The target is a dodecin domain-containing protein from the Patescibacteria group.

Target sequence: MTIIKIRELIGVSEKSFEDALKNIVEHETGKGKNVTGAKVISQSVSVEDGKVREYKVNAKLAYLWKEE

Starting antibody Fv, with each chain numbered sequentially: VH: QVQLQQSGPRLVRPSQTLSLTCAISGDSVNKRFLYWSWIRQSPSRGLEWLGRTNYYKGWRNYYAVSVKSRITVNPDTSRNQFTLQLNSVTPEDTALYYCARINAADAGDDGFDYWGQGTLVTVSS VL: QSALTQPASVSGSPGQSITISCTGTSSEIRGYYYFSWYQQHPDKAPKVLLYDVSKRASGVSSRFSGSKSGNTASLTISGLQAEDQADYHCSSDLLKNIWVFGGGTKLTVL

Backbone model:
């Protein structure tokens, strides 16, 4: 039986929003999960001393999940 | 039924390597979605996750920042077990050590559902 | 210093409800959408109560419930009983495949 599981995660990067999303996907793939897609929910930044410090992505990841 | 049985010395001298073994019955160390961790507990620091190993297209190892330079977690499929090696120990590594499992296939991927019995390790000269 | 902050102790009387909080306090913590909770009696290994914020592990009483708001997870124990006297730990997964535990909360029943 095949199940699609959804989890919401926040990724961060000092480089870009795109890198922040990539960090989430690589994190979950490193856990052995079959990530098949991601939907960005929101983007934000943290600012310190007038400079962007972190790029943040809130995303829902889709996983292909098999019952064993 | 899954069981985790720990073994290893309970006294280790400073600067030596702490080595512990967690033997698994009722499941396989290399089964996808099974994450095998070492966790320790002391009065001063409480529960502290040290590292894990899991198999997915090769062995993957992840370690807590506090011990990353000194720790290795080694799986052994032939003996169905995994080991902790912590190098260059000091008295601050004295703690009750546990092995524990996460099963992301049957439950949420953040719950340690089976724990070993614990091994109290003292680091003293 | 833990990335998850719990109160050091809480107390309650039999029959009451109590809530234990677990709050992420570091900007480096990126997995706060999912928490787990453990009960630990003296001289015993921890036992998982809740995972995935609010899902009860097999065999865990419905008196234990979980929730979260933002970076704060809450464990609620209703109908408090003497055997609930124990230490309670929260845990969360961080980005880069690092797990953390809170400092623990000692629950005293009466």
């Amino acid at each position: 039986m095949t199940i699609i599981k959804i989890r919401e995660l926040i990724g961060v990067s000092e480089k870009s929003f795109e890198d922040a999303l990539k960090n989430i996907v690589e994190h979950e793939t490193g856990k052995g999960k079959n990530v098949t897609g991601a939907k960005v929910i929101s983007q934000s930044v943290s600012v310190e001393d007038g400079k962007v410090r972190e790029y943040k992505v809130n995303a829902k990841l889709a996983y292909l999940w098999k019952e064993e | 039924q899954v069981q985790l049985q720990q073994s290893g010395p309970r006294l280790v001298r400073p600067s030596q390597t702490l080595s512990l073994t967690c033997a698994i019955s009722g499941d396989s160390v290399n089964k996808r979605f099974l994450y095998w961790s070492w966790i320790r507990q002391s009065p001063s620091r409480g529960l502290e996750w040290l590292g894990r190993t899991n198999y997915y297209k090769g062995w993957r190892n992840y370690y807590a920042v506090s011990v990353k330079s000194r720790i290795t977690v080694n799986p052994d499929t032939s003996r169905n077990q995994f080991t902790l090696q912590l190098n260059s120990v000091t008295p601050e590594d004295t703690a009750l050590y546990y092995c524990a499992r996460i099963n992301a296939a049957d439950a949420g991927d953040d719950g340690f559902d089976y724990w070993g019995q614990g091994t109290l390790v003292t680091v003293s000269s | 210093q833990s990335a998850l902050t719990q109160p050091a102790s809480v107390s309650g009387s039999p029959g009451q409800s109590i809530t234990i909080s677990c709050t992420g306090t570091s900007s480096e913590i990126r997995g706060y959408y999912y928490f787990s909770w453990y009960q630990q009696h003296p001289d015993k290994a921890p036992k998982v109560l809740l995972y995935d914020v609010s899902k009860r592990a097999s065999g865990v009483s419905s008196r234990f419930s979980g929730s979260k708001s933002g970076n704060t997870a809450s464990l609620t124990i209703s109908g408090l009983q003497a055997e609930d006297q124990a230490d309670y730990h929260c845990s969360s997964d961080l980005l880069k495949n690092i797990w953390v535990f809170g400092g623990g909360t000692k629950l005293t029943v009466l």

Every structure and effect on binding here is computed rather than measured, and reflects how a structure prediction model judges the interface.

## Variant 1: light-chain R30Y, Y34H and L95D

Together, light-chain R30Y, Y34H and L95D are predicted to weaken binding relative to the starting design, which serves as the reference until a variant beats it. In the reference, Arg30 forms a salt bridge with target Glu54, and Leu95 rests on target His27. Tyr34 lies against target Arg7 and Leu9 and hydrogen-bonds to the backbone of Glu8. The variant cannot be placed reliably on the target, so its new contacts are unknown and no single edit can be blamed.

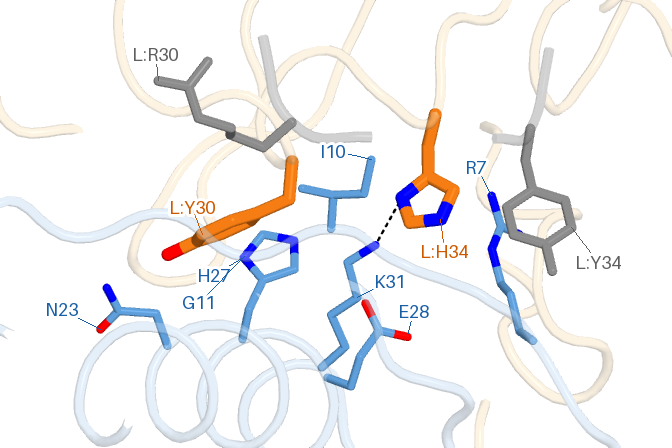
Light-chain R30Y and Y34H near target Arg7, Ile10 and His27, with old side chains in gray, new ones in orange and target residues in blue. The close-ups each come from a single predicted structure, whose polar contacts are dashed; the discussion ignores those that don't recur across predictions.

## Variant 2: heavy-chain F33L

With heavy-chain F33L in CDR-H1, predicted binding is essentially unchanged. Phe33 sits against target Lys33 and Trp65, while leucine settles on target Gly32. The aromatic ring appears dispensable, but the swap offers no gain and is not kept.

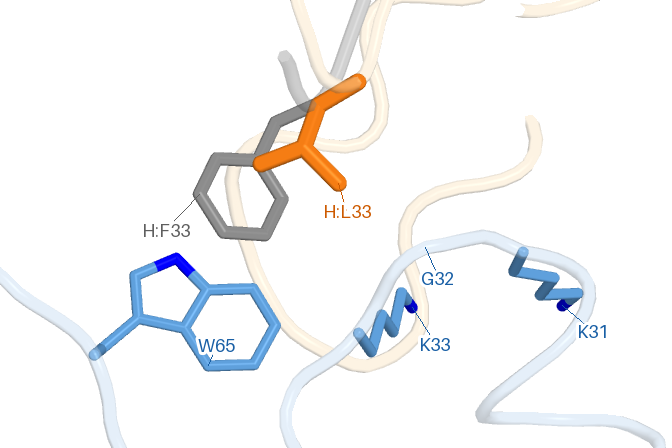
Heavy-chain F33L beside target Gly32, Lys33 and Trp65.

## Variant 3: light-chain Y34F

Light-chain Y34F in CDR-L1 is disfavored by the calculation. Phenylalanine keeps the ring that meets target Arg7 and Leu9, but lacks the hydroxyl needed for a side-chain hydrogen bond to the Glu8 backbone. No dependable pose emerges, though so small a chemical change suggests that the hydroxyl matters.

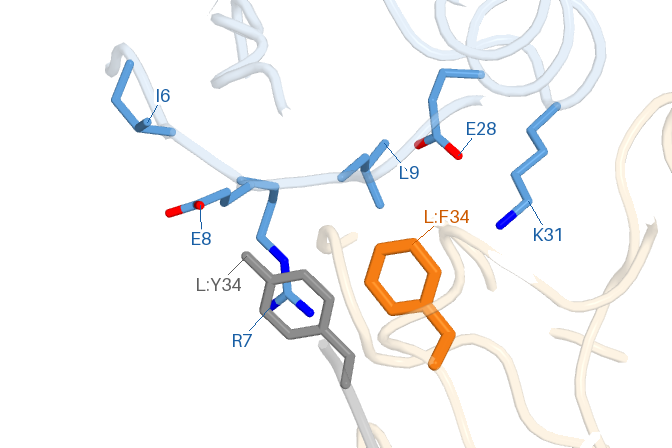
Light-chain Y34F with target Arg7, Glu8 and Leu9.

## Variant 4: heavy-chain D109R

The CDR-H3 edit, heavy-chain D109R, comes out behind in the prediction. Asp109 has no consistent target contact and the variant's placement is uncertain, so contacts do not explain the result. One possibility is that a long, positive side chain is unwelcome near a surface rich in lysine and arginine.

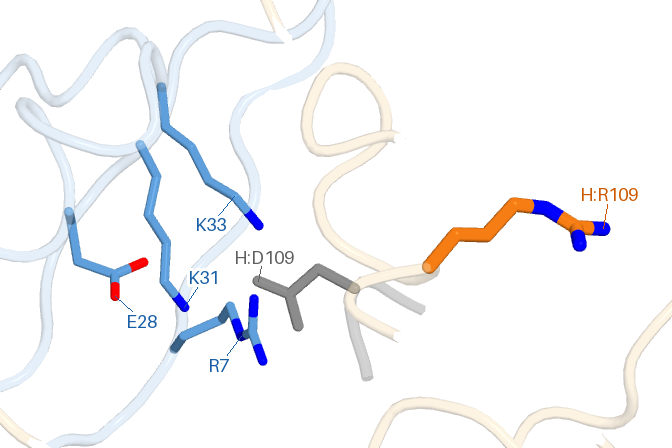
Heavy-chain D109R and target Arg7, Glu28, Lys31 and Lys33.

## Variant 5: light-chain Y33T

Light-chain Y33T leaves predicted binding about where it was. Tyr33 leans on target Glu8, and the smaller threonine touches the next residue along that strand, Leu9. One contact seems to substitute for the other, and the reference stays.

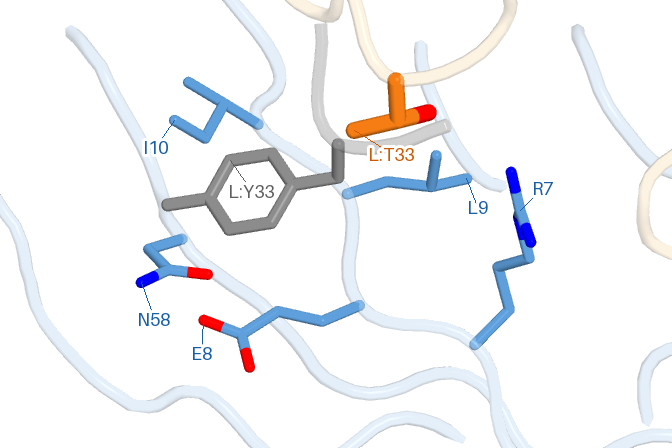
Light-chain Y33T alongside target Glu8, Leu9 and Ile10.

## Variant 6: light-chain R30A

The calculation is indifferent to light-chain R30A. The salt bridge to target Glu54 disappears, and alanine only grazes target Ile10, Gly11 and Val12. That ion pair probably contributes little, as is common when water competes for both charges. The edit is not carried forward.

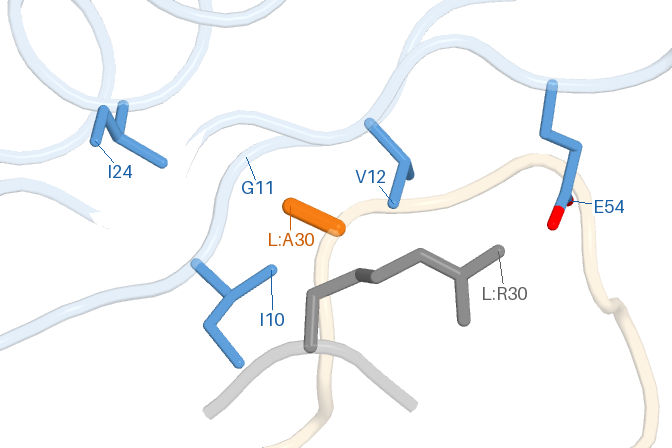
Light-chain R30A with target Ile10, Gly11, Val12 and Glu54.

## Variant 7: light-chain R30F, L95N and N97Q

A variant with light-chain R30F, L95N and N97Q is predicted to bind worse. Besides removing the charge that pairs with target Glu54, it alters the CDR-L3 residues around target His27. Leu95 normally touches that histidine, and Asn97 both touches it and hydrogen-bonds to it. Disturbing this fit is a plausible cause, but there is no trustworthy pose and the edits cannot be separated.

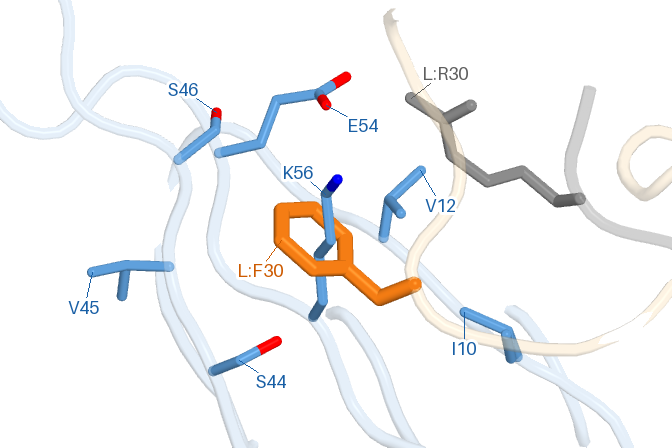
Light-chain R30F, overlaid on the reference pose, near target Ile10, Val12 and Glu54.

## Variant 8: light-chain D52G

Light-chain D52G in CDR-L2 reduces predicted binding. Asp52 forms a salt bridge with target Arg7, which glycine cannot do, and the modelled complex becomes uncertain. This ion pair may matter more than the one at light-chain Arg30, although glycine could also loosen the loop.

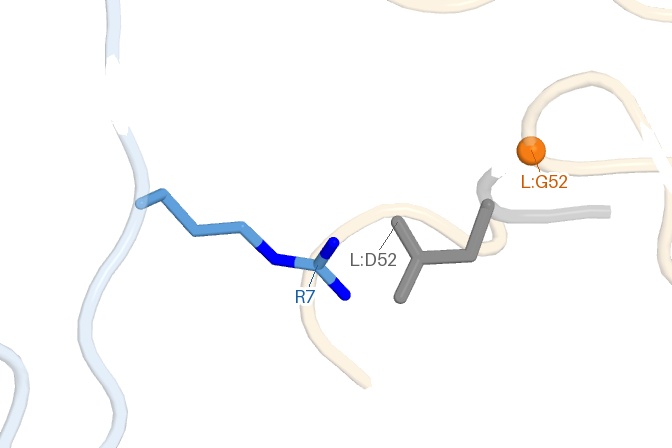
Light-chain D52G opposite target Arg7.

## Variant 9: light-chain R30S, Y34E and D93Q

Combining light-chain R30S, Y34E and D93Q is predicted to weaken binding. The edits remove the arginine that pairs with target Glu54, the ring over target Arg7 and Leu9, and the aspartate that bridges to target Lys31 and hydrogen-bonds to His27. Glutamine should ease Asp93's repulsion with nearby target Glu28, but any such relief does not rescue the combination. The new contacts remain unresolved.

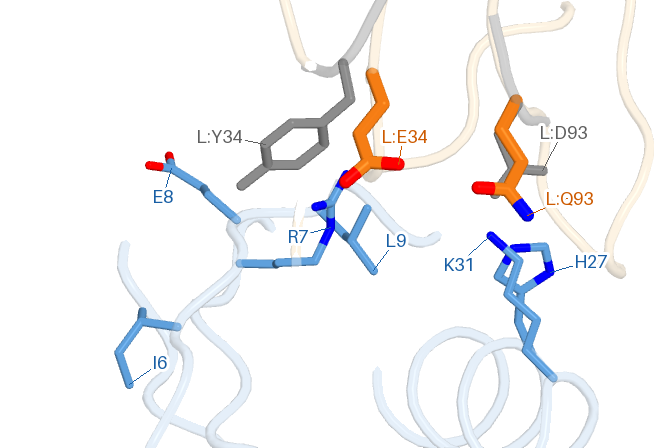
Light-chain Y34E and D93Q, overlaid on the reference pose, with target Arg7, Leu9, His27 and Lys31.

## Variant 10: light-chain L94T

Predicted binding holds steady with light-chain L94T. Both leucine and threonine hydrogen-bond to target His27 through their backbone, which probably explains why the side chain can change. Light-chain Tyr34 also gains a hydrogen bond to target Glu28, but the reference is not displaced.

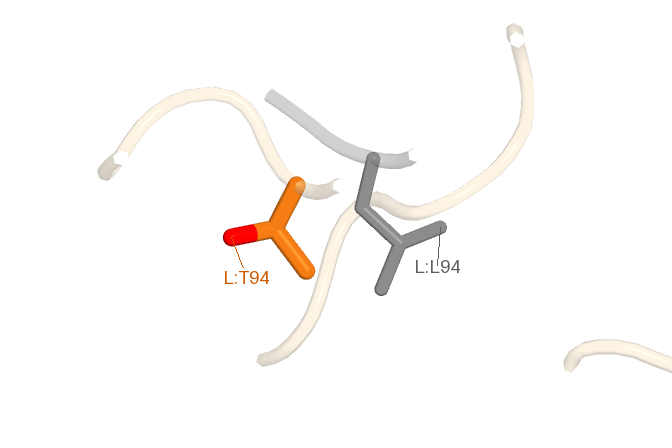
Light-chain L94T, with no target residue close enough to be drawn.

## Variant 11: heavy-chain R32N, light-chain D52W and L94Y

Heavy-chain R32N with light-chain D52W and L94Y comes out behind in the prediction. In the reference, Arg32 hydrogen-bonds to the backbone of target Gly32, Asp52 pairs with target Arg7, and the Leu94 backbone bonds to target His27. The variant finds no convincing position. Losing Asp52 is a reasonable suspect given D52G, though the other edits may contribute.

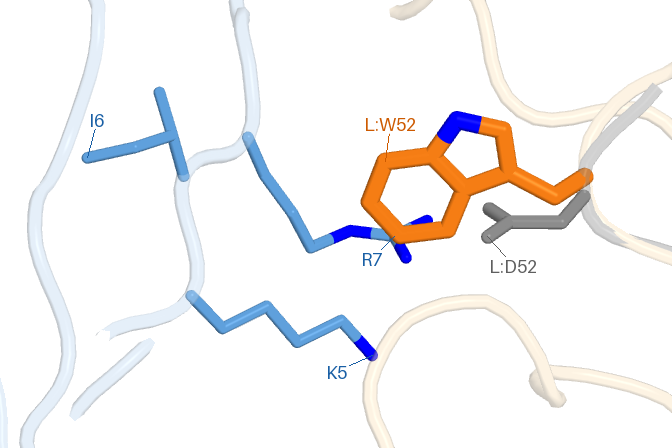
Light-chain D52W, overlaid on the reference pose, near target Lys5, Ile6 and Arg7.

## Variant 12: heavy-chain A104W

The calculation disfavors heavy-chain A104W. Ala104, in CDR-H3, only brushes target Trp65, and where the new tryptophan would sit is unclear. A light contact need not mean spare room, and the large ring may crowd the interface or its own loop.

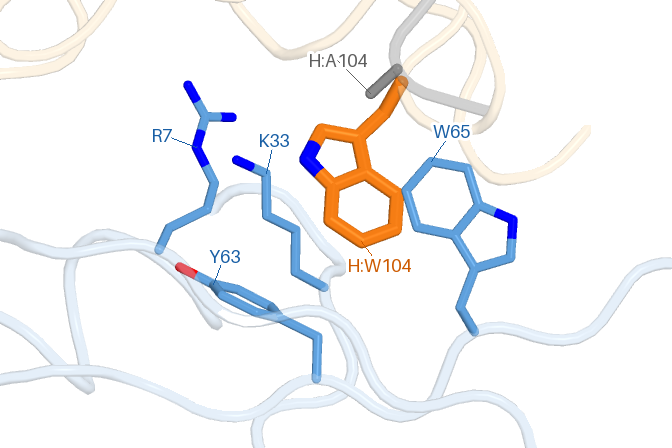
Heavy-chain A104W near target Lys33, Tyr63 and Trp65.

## Variant 13: heavy-chain F33E and A104W, light-chain D93Y

When heavy-chain F33E and A104W join light-chain D93Y, predicted binding is reduced. A charge replaces the ring against target Lys33 and Trp65, extra bulk arrives beside Trp65, and the salt bridge to target Lys31 loses its acid. A104W is already disfavored alone, and without a reliable pose the share of the other edits is unknown.

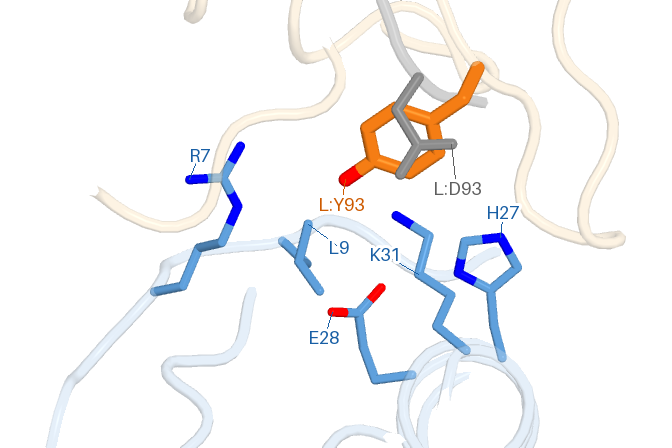
Light-chain D93Y with target His27, Glu28 and Lys31.

## Variant 14: heavy-chain Y35V

Heavy-chain Y35V in CDR-H1 is predicted to strengthen binding, and this variant becomes the reference. Tyr35 lies against target Lys31 and hydrogen-bonds to its backbone, whereas valine hardly reaches it. Meanwhile, heavy-chain Ala107 gains contact with target Tyr63. The local losses do not explain the improvement, but a smaller side chain may let the surrounding loops settle more comfortably.

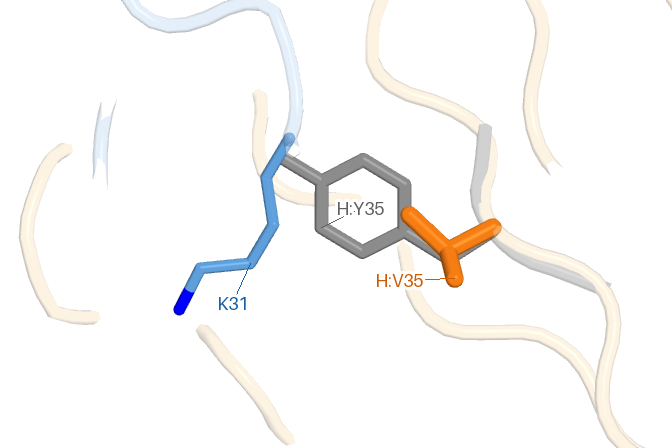
Heavy-chain Y35V beside target Lys31, with the old binder overlaid on the new pose.

## Variant 15: heavy-chain F33A

Added to the new reference, heavy-chain F33A makes no clear difference to predicted binding and is not kept. Phe33 now rests on target Gly32, and alanine does the same. Heavy-chain Tyr56 picks up target Thr29 and Gly30, and heavy-chain Ala104 reaches target Lys33, while light-chain Tyr33 loses target Leu9. As with F33L, the ring seems optional.

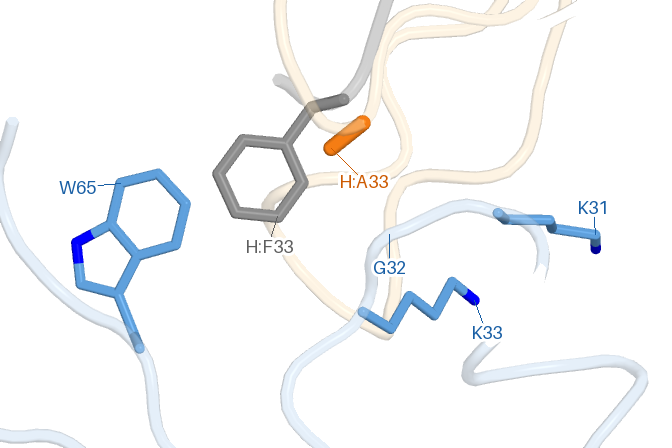
Heavy-chain F33A near target Gly32, Lys33 and Trp65.

## Variant 16: heavy-chain N54Q

With heavy-chain N54Q in CDR-H2, the antibody is predicted to bind far worse. Asn54 in the reference hydrogen-bonds to the backbone of target Gly30, at the end of a helix. Glutamine offers the same amide on a chain one carbon longer, yet yields no credible pose. The likely lesson is that this bond needs a precise reach, so Asn54 stays.

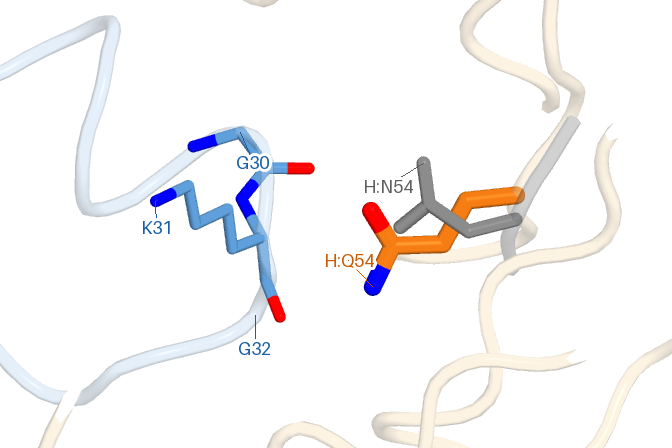
Heavy-chain N54Q with target Gly30, Lys31 and Gly32.

## Variant 17: light-chain Y33N

Light-chain Y33N comes out ahead in the prediction and joins heavy-chain Y35V in the reference. Before the edit, Tyr33 spans target Glu8, Leu9 and Ile10. Asparagine keeps Leu9 and Ile10 and adds a hydrogen bond to the Ile10 backbone. Light-chain Tyr34 also leaves target Leu9 to touch and hydrogen-bond to target Glu28.

A short amide is well suited to pairing with a strand's backbone. Since threonine was neutral here, albeit in the earlier reference, the new bond looks a better explanation than smaller size alone.

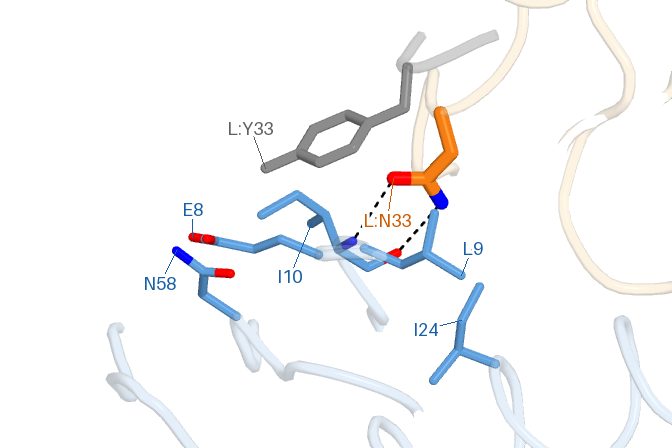
Light-chain Y33N alongside target Glu8, Leu9 and Ile10.

## Variant 18: heavy-chain V35L, light-chain R30F and W99D

With heavy-chain V35L and light-chain R30F and W99D, predicted binding is improved, and all three are kept. Leu35 reaches target Lys31, where Val35 had no lasting contact. Trp99 had touched that lysine, while Asp99 has no stable target partner. Phe30 lies against target Ile24 and His27, whereas Arg30 only skimmed target Val12.

Elsewhere, heavy-chain Phe33 regains target Lys33, and light-chain Tyr34 trades packing against target Glu28 for Leu9 and His27. The backbones of light-chain Leu94 and Asn97 give up their hydrogen bonds to target His27. New nonpolar packing on the helix may outweigh these losses, but no edit is isolated, and R30F also appeared in disfavored variant 7.

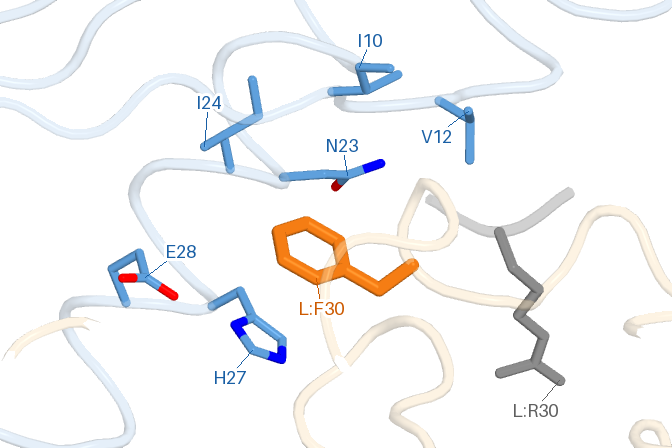
Light-chain R30F near target Val12, Ile24 and His27.

## The resulting design

Variant 18 is the best overall, carrying heavy-chain Y35L and light-chain R30F, Y33N and W99D relative to the start. It is predicted to bind far better than the starting design, with moderate confidence in the modelled interface.

Final sequence: VH: QVQLQQSGPRLVRPSQTLSLTCAISGDSVNKRFLLWSWIRQSPSRGLEWLGRTNYYKGWRNYYAVSVKSRITVNPDTSRNQFTLQLNSVTPEDTALYYCARINAADAGDDGFDYWGQGTLVTVSS VL: QSALTQPASVSGSPGQSITISCTGTSSEIFGYNYFSWYQQHPDKAPKVLLYDVSKRASGVSSRFSGSKSGNTASLTISGLQAEDQADYHCSSDLLKNIDVFGGGTKLTVL

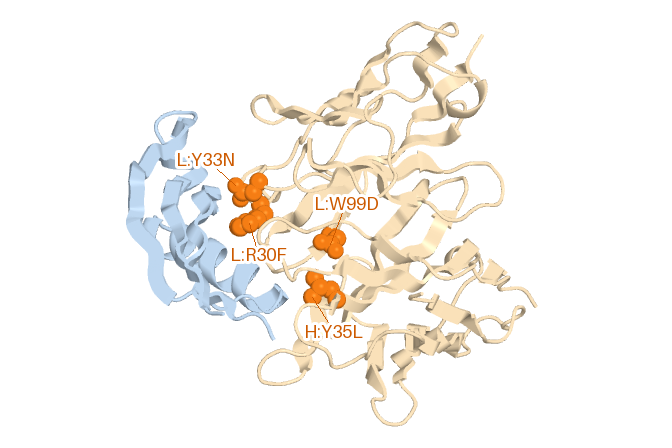
The whole final complex, with the target in pale blue, the binder in pale orange and side chains that differ from the start as orange spheres.

## What this target wants from a binder

Along the target strand from Arg7 to Ile10, the predictions favor specific polar partners on the light chain: Asp52 for Arg7, Asn33 for the Ile10 backbone, and Tyr34 with its hydroxyl intact. At the end of the helix, they strongly favor the short amide of heavy-chain Asn54 over glutamine for the backbone of target Gly30.

On the helix itself, the best model surrounds target His27 with light-chain Phe30, Tyr34, Asp93 and Asn97. Target Lys31 meets the charge of light-chain Asp93 and the aliphatic side chain of heavy-chain Leu35, a position where valine is also favored over tyrosine. Support for Phe30, Asp93, Asn97 and Leu35 comes only from combined edits, so it is less certain.

Heavy-chain position 33 tolerates smaller nonpolar residues, and light-chain position 94 accepts threonine. The predictions argue against tryptophan at heavy-chain 104, arginine at heavy-chain 109, a longer amide at heavy-chain 54, and removing the polar groups of light-chain Tyr34 or Asp52.